The target is a bacterial protein containing a methyltransferase type 11 domain, and the binder is a nanobody.

Target sequence: MKILDVGCGAAKKEGATGIDVSSYPCVDIVYDLNKYPWPIPDSSFDIALCKDVVEHLDNVIGMMEELHRVLKSGGKIIIYTPHFSNPNSFRDPTHKHHFSYGTFDYFTGDISYPVYSKKKFKMLKKEFIFIKPYALGKWLAKLSTVRYEKYYCHRSPPHGLYFEIEVIK

Starting nanobody: QVQLAESGGGLVQPGGSLRLSCSASGGIDSLLLVGWYRQAPGKQRELVASIFITGSSPTNYADSVKGRFTISRDNVEKRVYLEMNNLKPEDTAVYYCNAYYRFDFYWGQGTQVTVSS

Backbone model:
């Protein structure tokens, strides 16, 4: 089982291979993630962890295609990122992208528009993440994700978005 | 907040078989990855086998158990199984279910497997 921690910073997931632009002691591969290709062989990892990183990168399409390259067939991309309705999406001045529940549907084909990459992906899970167990937004999202995000997310924003995406080769 | 429960351990003779079972609070379907680890007295915990729960379900095995052990999932009973065949004395250990969920690992309390004549 090989796990890549993408943008691992100073707190790499135990047992993972860490890649980050910063040279913290836990970083195994010091590299600018905006430069392709990453110094990682094709099909070498089972899981790529992308916690709080996708919002900082220049090119979401480029990142997704590079993750497709470095993951094995059936490999999993795990993404956590702030929701656009949470102030945290805009608080950090280095954030370049703001995400909705449907953003990665443009890679998996669960939309009525053409996808943005010829690389194949499958959406396994997408969730609004709430820290507080009794958040009103959590219950509204369970009733209807479309209505929650369209009408109510600013009143009771999620802490973030969670995605599990399978690479198909 | 994922709680795992193992069952199916016990005492068997060399060459015997056991099936371990793992269940999770809220069911296994929400987990990304389930694995079996084992720890013999005085040794480090080691991976035995693992299976992805969501999507395609590729498996991984320790070399010492390949061809003898099989990891699988049951979508009806919502459990992960470890079928252990042709058991040897060196397979004696506490076996732990392990699950990966939302960037964290969760551990069961373990079940004892003893292979002894």

Numbering runs sequentially along each chain, without an antibody scheme. The site lies mostly on the target's strands, where nonpolar Ile3, Ile47, Leu49 and Ile78 and aromatic Tyr80 and Tyr162 mix with charged Lys76, Lys125, Glu127, Glu164 and Glu166. Met1, Lys13 and Asp46 contribute from loops. All three of the nanobody's binding loops, CDR1, CDR2 and CDR3, reach this surface.

Every structure and outcome here is computed, not measured by experiment. Each trial modifies the current lead, initially the starting nanobody, and is compared with it.

## Trial 1: position 54

Q: In CDR2, the binder's Thr54 hydrogen-bonds to the target's Glu164. What does Thr54Ser do?

A: Computed binding goes up, and the variant becomes the current lead. Ser54 keeps the bond to Glu164, adds a backbone hydrogen bond to the target's Lys76 and rests against its Leu124. Dropping the methyl group while keeping the hydroxyl probably lets the loop settle closer.

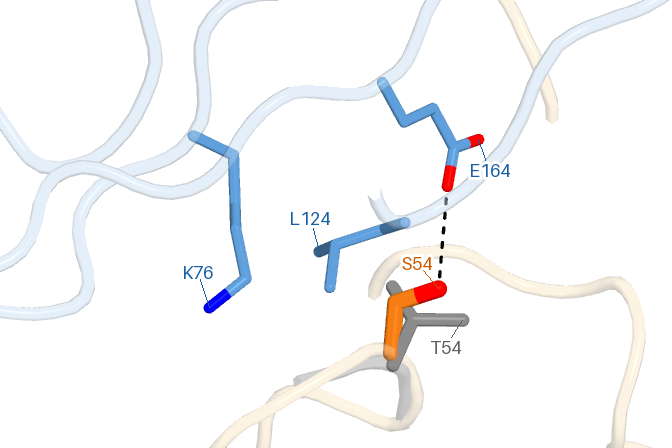
Thr54Ser is shown with the old side chain in gray, the new one in orange and the target's Lys76, Leu124 and Glu164 in blue. In every panel, a dashed line is a polar contact in that particular model; the text follows the consensus of the predictions, so the two can differ.

## Trial 2: position 52

Q: The binder's Phe52, also in CDR2, lies against the target's Met1, Asp46, Ile47 and Lys76. How does Phe52Thr fare?

A: It is predicted to bind far worse and is dropped. No reliable bound structure emerges. Threonine is likely too small and polar to cover the surface beneath the ring.

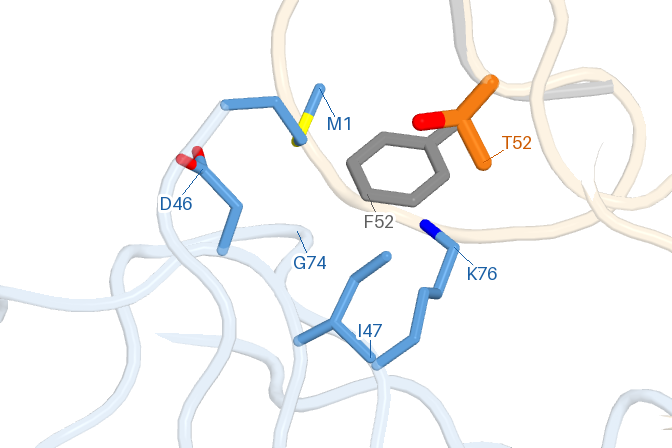
Phe52Thr is overlaid on the lead's pose beside the target's Met1, Asp46, Ile47 and Lys76.

## Trial 3: positions 55 and 56

Q: In CDR2, Gly55 grazes the target's Leu124 and Glu166. Its neighbor Ser56 hydrogen-bonds to the target's Lys76 and Glu166 through backbone atoms, and to Glu166 through its hydroxyl. What follows from Gly55Asp with Ser56Pro?

A: Predicted affinity decreases sharply, so neither is kept. The binder cannot be placed with confidence. Either change could be responsible: aspartate brings negative charge near Glu166, while proline has neither a hydroxyl nor a backbone NH.

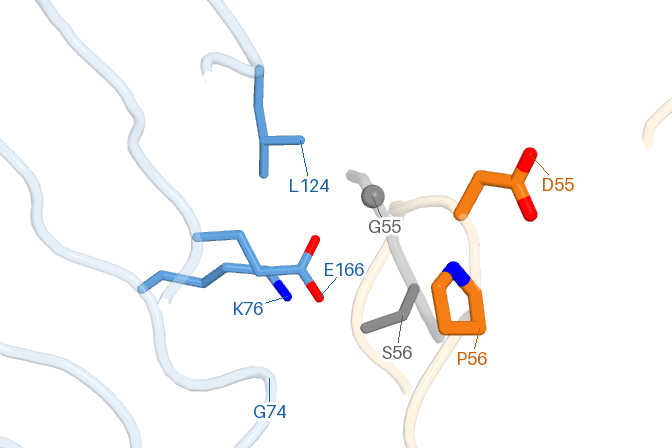
Gly55Asp and Ser56Pro are overlaid on the lead's pose near the target's Lys76, Leu124 and Glu166.

## Trial 4: position 55

Q: What about Gly55Ala alone, which adds a methyl group where the binder skims the target's Leu124 and Glu166?

A: Computed binding falls steeply, with no dependable pose, and Gly55 stays. Glycine's light contacts do not explain so large an effect. The loop may need a backbone shape that only glycine adopts easily, or may have no room for a side chain.

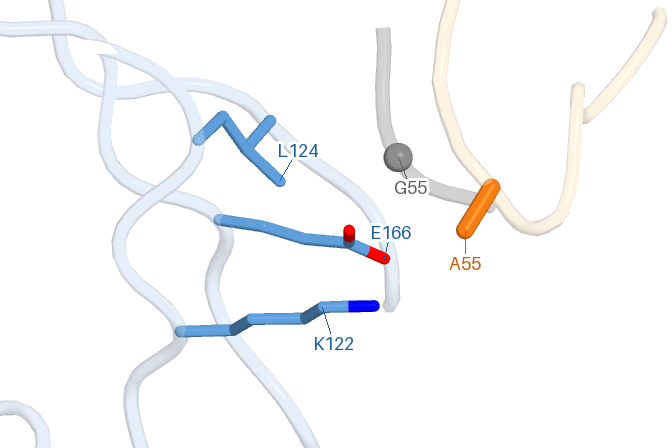
Gly55Ala is overlaid on the lead's pose near the target's Lys122, Leu124 and Glu166.

## Trial 5: positions 54 and 103

Q: The binder's Ser54 meets the target's Lys76, Leu124 and Glu164. Phe103, in CDR3, nestles among the target's Leu49, Lys51, Ile78, Tyr80 and Tyr162 and makes a backbone hydrogen bond to its Lys13. How do Ser54Trp and Phe103Asp perform together?

A: The pair is computed to be highly unfavorable and is discarded. The bound arrangement becomes uncertain. Tryptophan may crowd CDR2, and aspartate puts a charge in a largely nonpolar patch, but their effects cannot be separated.

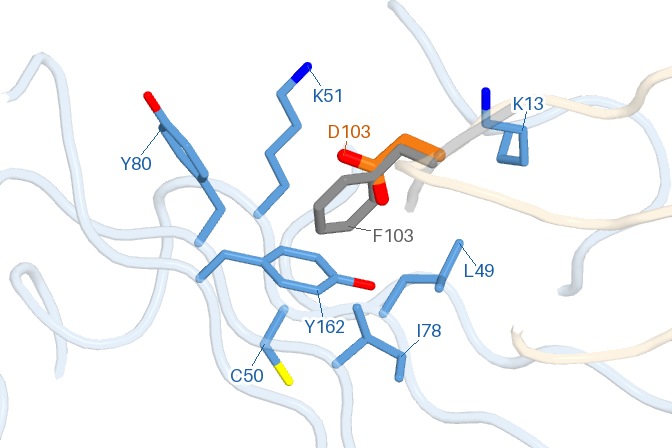
Phe103Asp is overlaid on the lead's pose among the target's Leu49, Ile78, Tyr80 and Tyr162.

## Trial 6: position 58

Q: The binder's Pro58, in CDR2, only brushes the target's Gly74 and Lys76. What is the effect of Pro58Phe?

A: The variant is predicted to bind more weakly and is set aside. Phe58 does lie against the target's Ser73 and Gly74, but these small residues probably offer a bulky ring little nonpolar surface. Added contact need not be useful contact.

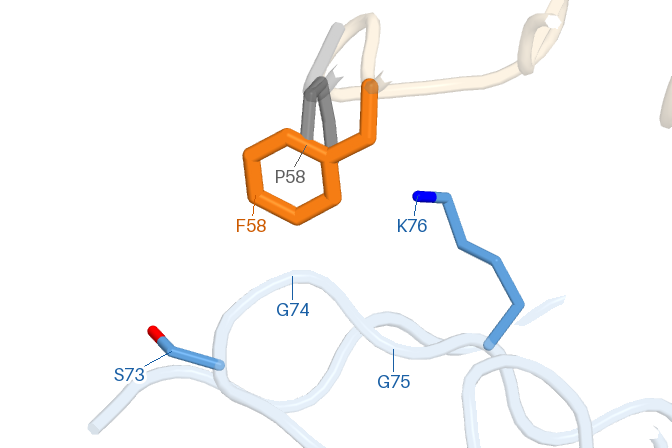
Pro58Phe is shown beside the target's Ser73, Gly74, Gly75 and Lys76.

## Trial 7: position 56

Q: The binder's Ser56 hydrogen-bonds to the target's Lys76 and Glu166. What happens with Ser56Leu?

A: Predicted affinity drops greatly, and the current lead stands. No trustworthy complex is obtained. Leucine cannot replace the hydroxyl's bond to Glu166, and its bulk may also disturb the backbone bonds.

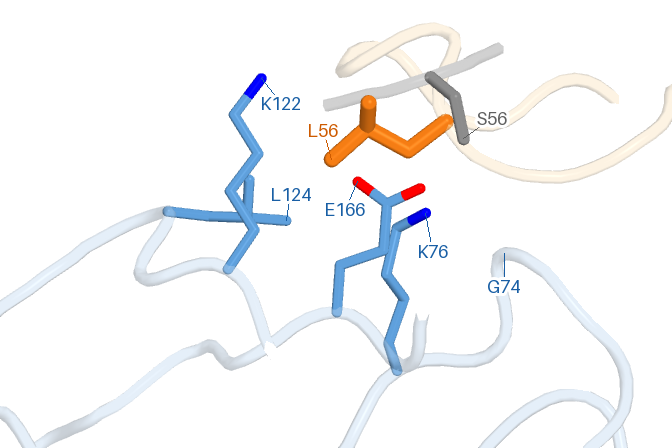
Ser56Leu is overlaid on the lead's pose near the target's Lys76, Leu124 and Glu166.

## Trial 8: positions 52, 58 and 103

Q: The binder's Phe52 covers the target's Met1, Asp46, Ile47 and Lys76, Pro58 grazes Gly74 and Lys76, and Phe103 sits in the patch around Leu49 and Ile78. What comes of Phe52His, Pro58Gln and Phe103Asp?

A: This variant is predicted to bind much worse, lacks a convincing pose and is dropped. Making both phenylalanines polar plausibly undermines packing in CDR2 and CDR3, though no single change can be blamed.

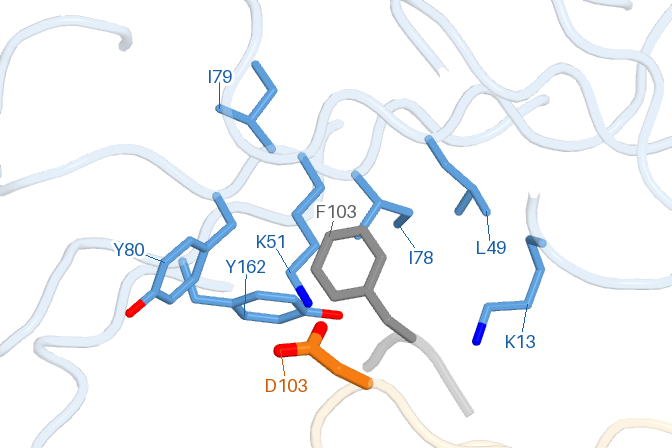
Phe103Asp is overlaid on the lead's pose beside the target's Leu49, Lys51, Ile78 and Tyr162.

## Trial 9: position 100

Q: In CDR3, Tyr100 leans on the target's Leu49. What does removing its hydroxyl with Tyr100Phe do?

A: Predicted affinity increases, and Phe100 joins the current lead. The ring still meets Leu49, so the contacts do not explain the gain. Perhaps a hydroxyl with no hydrogen-bond partner on the target is costly to bury.

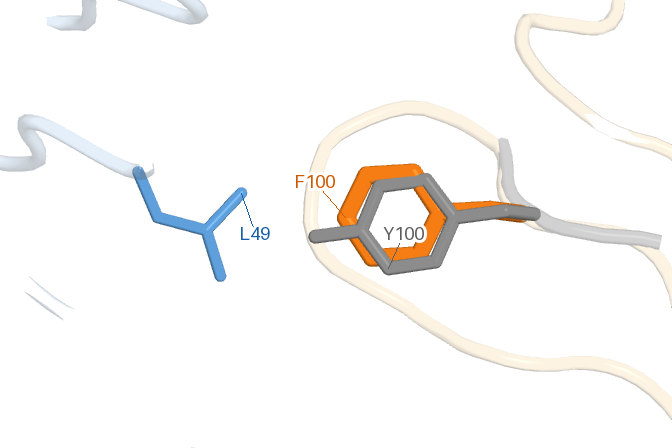
Tyr100Phe is shown next to the target's Leu49.

## Trial 10: positions 30, 56 and 58

Q: Ser30, in CDR1, makes a backbone hydrogen bond to the target's Lys125. The binder's Ser56 bonds to Lys76 and Glu166, and Pro58 skims Gly74 and Lys76. How do Ser30Asp, Ser56Thr and Pro58Thr fare?

A: The variant is predicted to bind more tightly, and all three changes carry forward. Asp30 and Thr56 preserve the earlier hydrogen bonds. Thr58 has no stable contact, but the nanobody's framework residue Asn60 now reaches the target's Met1. Aspartate may complement positive Lys125, or losing proline may relax the loop; the credit cannot be divided.

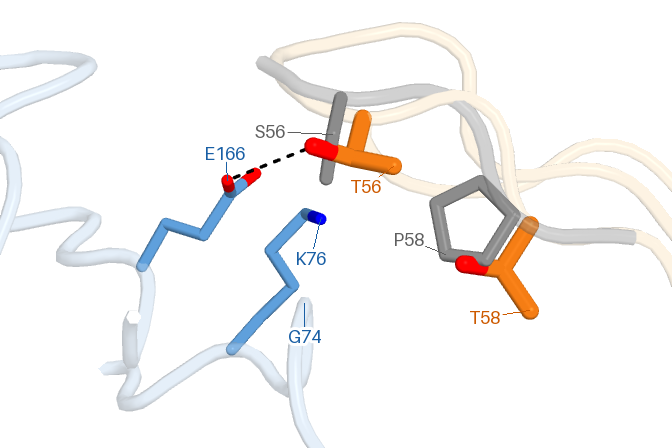
Ser56Thr and Pro58Thr are shown with the target's Gly74, Lys76 and Glu166.

## Trial 11: positions 31, 101 and 102

Q: Leu31, in CDR1, makes no lasting target contact. In CDR3, Tyr101 brushes the target's Lys125, while Arg102 forms a salt bridge with its Glu127 and lies against its Tyr162. What about Leu31Phe, Tyr101Arg and Arg102Gly?

A: Computed binding goes down, and none is retained. Phe31 and Arg101 find no consistent partner, and Gly102 makes only a backbone hydrogen bond to Tyr162. The lost salt bridge is a likely cause, though it is not tested alone.

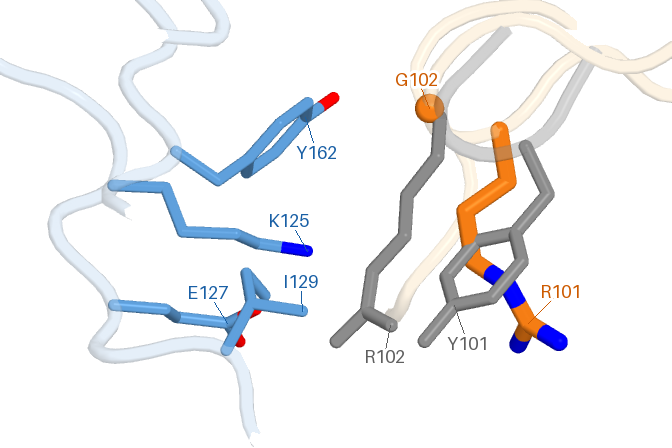
Arg102Gly and Tyr101Arg are shown near the target's Lys125, Glu127 and Tyr162.

## Trial 12: positions 50 and 100

Q: Ser50, in CDR2, lightly touches the target's Met1, and the binder's Phe100 rests on Leu49. What results from Ser50Asp with Phe100Leu?

A: The pair is computed to be favorable and enters the current lead. Asp50 presses against Met1 and hydrogen-bonds to its backbone, and the binder's Thr58 now reaches Met1 too. Leu100 leaves Leu49 and merely grazes the target's Ile47. The closer hold on Met1 may explain the gain, but neither change is isolated.

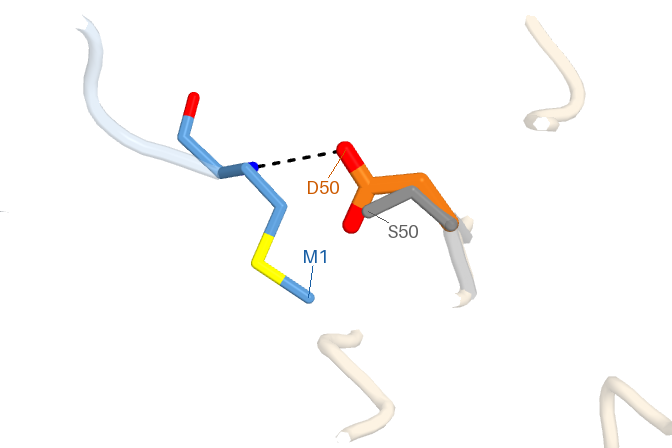
Ser50Asp is shown beside the target's Met1.

## Trial 13: position 58

Q: The binder's Thr58 lies against the target's Met1. What does Thr58Ile do?

A: Computed binding is essentially unchanged, so Thr58 remains. Ile58 keeps the Met1 contact and adds one with the target's Gly74. Both side chains branch near the backbone, and polarity seems to matter little between them.

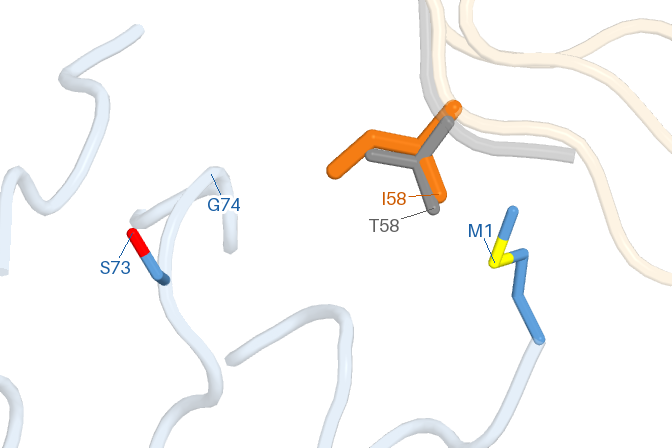
Thr58Ile is shown with the target's Met1, Ser73 and Gly74.

## Trial 14: positions 32, 103 and 105

Q: Leu32, in CDR1, contacts the target's Ile47, Lys76 and Ile78. In CDR3, Phe103 fills the patch around Leu49, Ile78 and Tyr162, and Phe105 covers the target's Ile3 and Lys13. How do Leu32Arg, Phe103Ser and Phe105Trp perform?

A: Predicted affinity plunges, no credible pose remains, and the changes are discarded. Any could contribute: arginine brings positive charge toward Lys76 and the isoleucines, serine leaves the patch unfilled, and tryptophan may be too large.

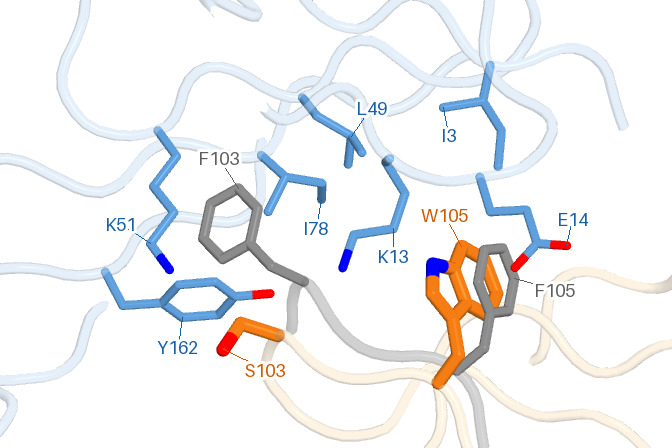
Phe103Ser and Phe105Trp are overlaid on the lead's pose near the target's Ile3, Lys13, Leu49 and Ile78.

## Trial 15: positions 55 and 104

Q: The binder's Gly55 skims the target's Lys76, Leu124 and Glu166, and Asp104, in CDR3, forms a salt bridge with the target's Lys13. What follows from Gly55Lys with Asp104Asn?

A: The variant is predicted to bind far more weakly and is not kept. Lys55 finds no stable partner, and neutral Asn104 only grazes Lys13. The binder's Ser54 and Thr56 lose their backbone bonds to Lys76, and Ser54 also lets go of Glu164. A side chain at 55 probably displaces CDR2, consistent with Gly55Ala, and the missing salt bridge may add to the cost.

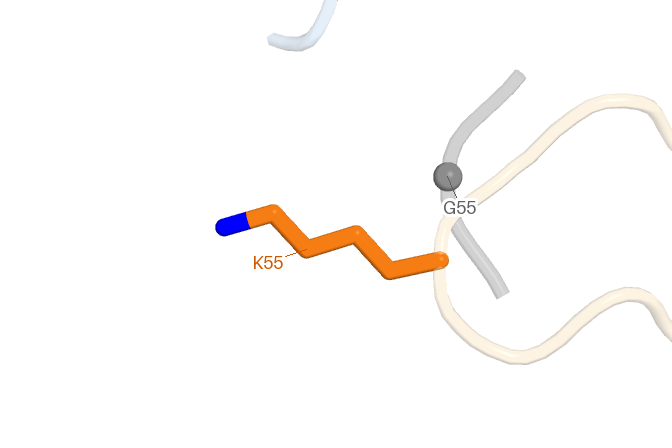
Gly55Lys is shown with the previous binder overlaid on the new pose and no target residue close enough to draw.

## Trial 16: positions 56, 102 and 105

Q: The binder's Thr56 bonds to the target's Lys76 and Glu166, Arg102 pairs with Glu127 and touches Tyr162, and Phe105 covers Ile3 and Lys13. What comes of Thr56Asn, Arg102Leu and Phe105Ile?

A: Computed binding goes down sharply, and the current lead stands. Asn56 only brushes its former partners, Leu102 keeps Tyr162 but loses the salt bridge, and Ile105 retains only Lys13. The binder's Ser54 also loses its bond to Lys76, and Thr58 leaves Met1. These losses probably add up.

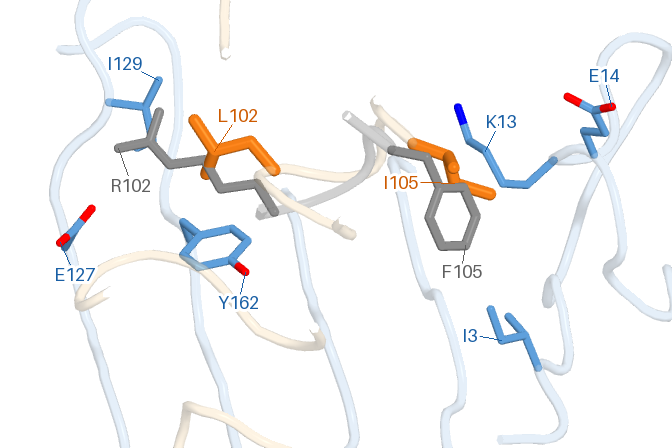
Arg102Leu and Phe105Ile are shown near the target's Ile3, Lys13, Glu127 and Tyr162.

## The final design

The best design overall comes from trial 12 and differs from the start by Ser30Asp, Ser50Asp, Thr54Ser, Ser56Thr, Pro58Thr and Tyr100Leu. It is predicted to bind far better than the starting nanobody, with a confidently modelled interface.

Final nanobody: QVQLAESGGGLVQPGGSLRLSCSASGGIDDLLLVGWYRQAPGKQRELVADIFISGTSTTNYADSVKGRFTISRDNVEKRVYLEMNNLKPEDTAVYYCNALYRFDFYWGQGTQVTVSS

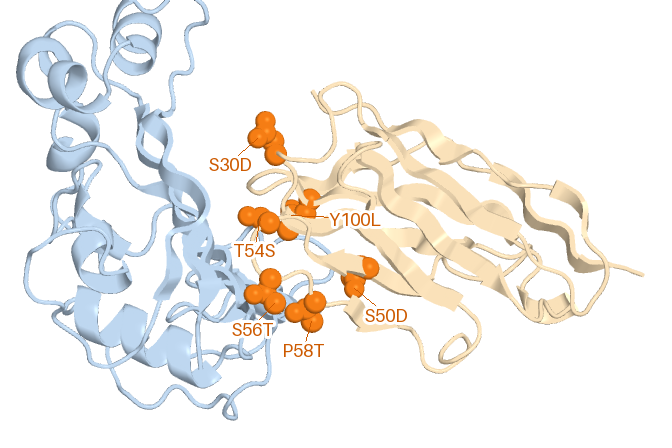
The final complex is shown with the target in pale blue, the binder in pale orange and the changed side chains as orange spheres.

## What this target wants

The predictions favor a compact CDR2: serine at 54 toward the target's Glu164, glycine at 55, and serine or threonine at 56 toward its Lys76 and Glu166. They also favor nonpolar packing, with the binder's Phe52 over Met1 and Ile47, Leu32 against Ile47 and Ile78, Phe103 among Leu49, Ile78 and Tyr162, and Phe105 on Ile3.

Around these, the favored designs pair the binder's Arg102 with Glu127 and Asp104 with Lys13, and place Asp30 by Lys125 and Asp50 by Met1. Position 58 accepts threonine or isoleucine, and position 100 suits a nonpolar residue.

The predictions argue against a side chain at 55, losing the hydroxyl at 56, threonine at 52 and phenylalanine at 58. Polar replacements at 32 or 103 and broken salt bridges also look costly, though that evidence comes only from combined changes.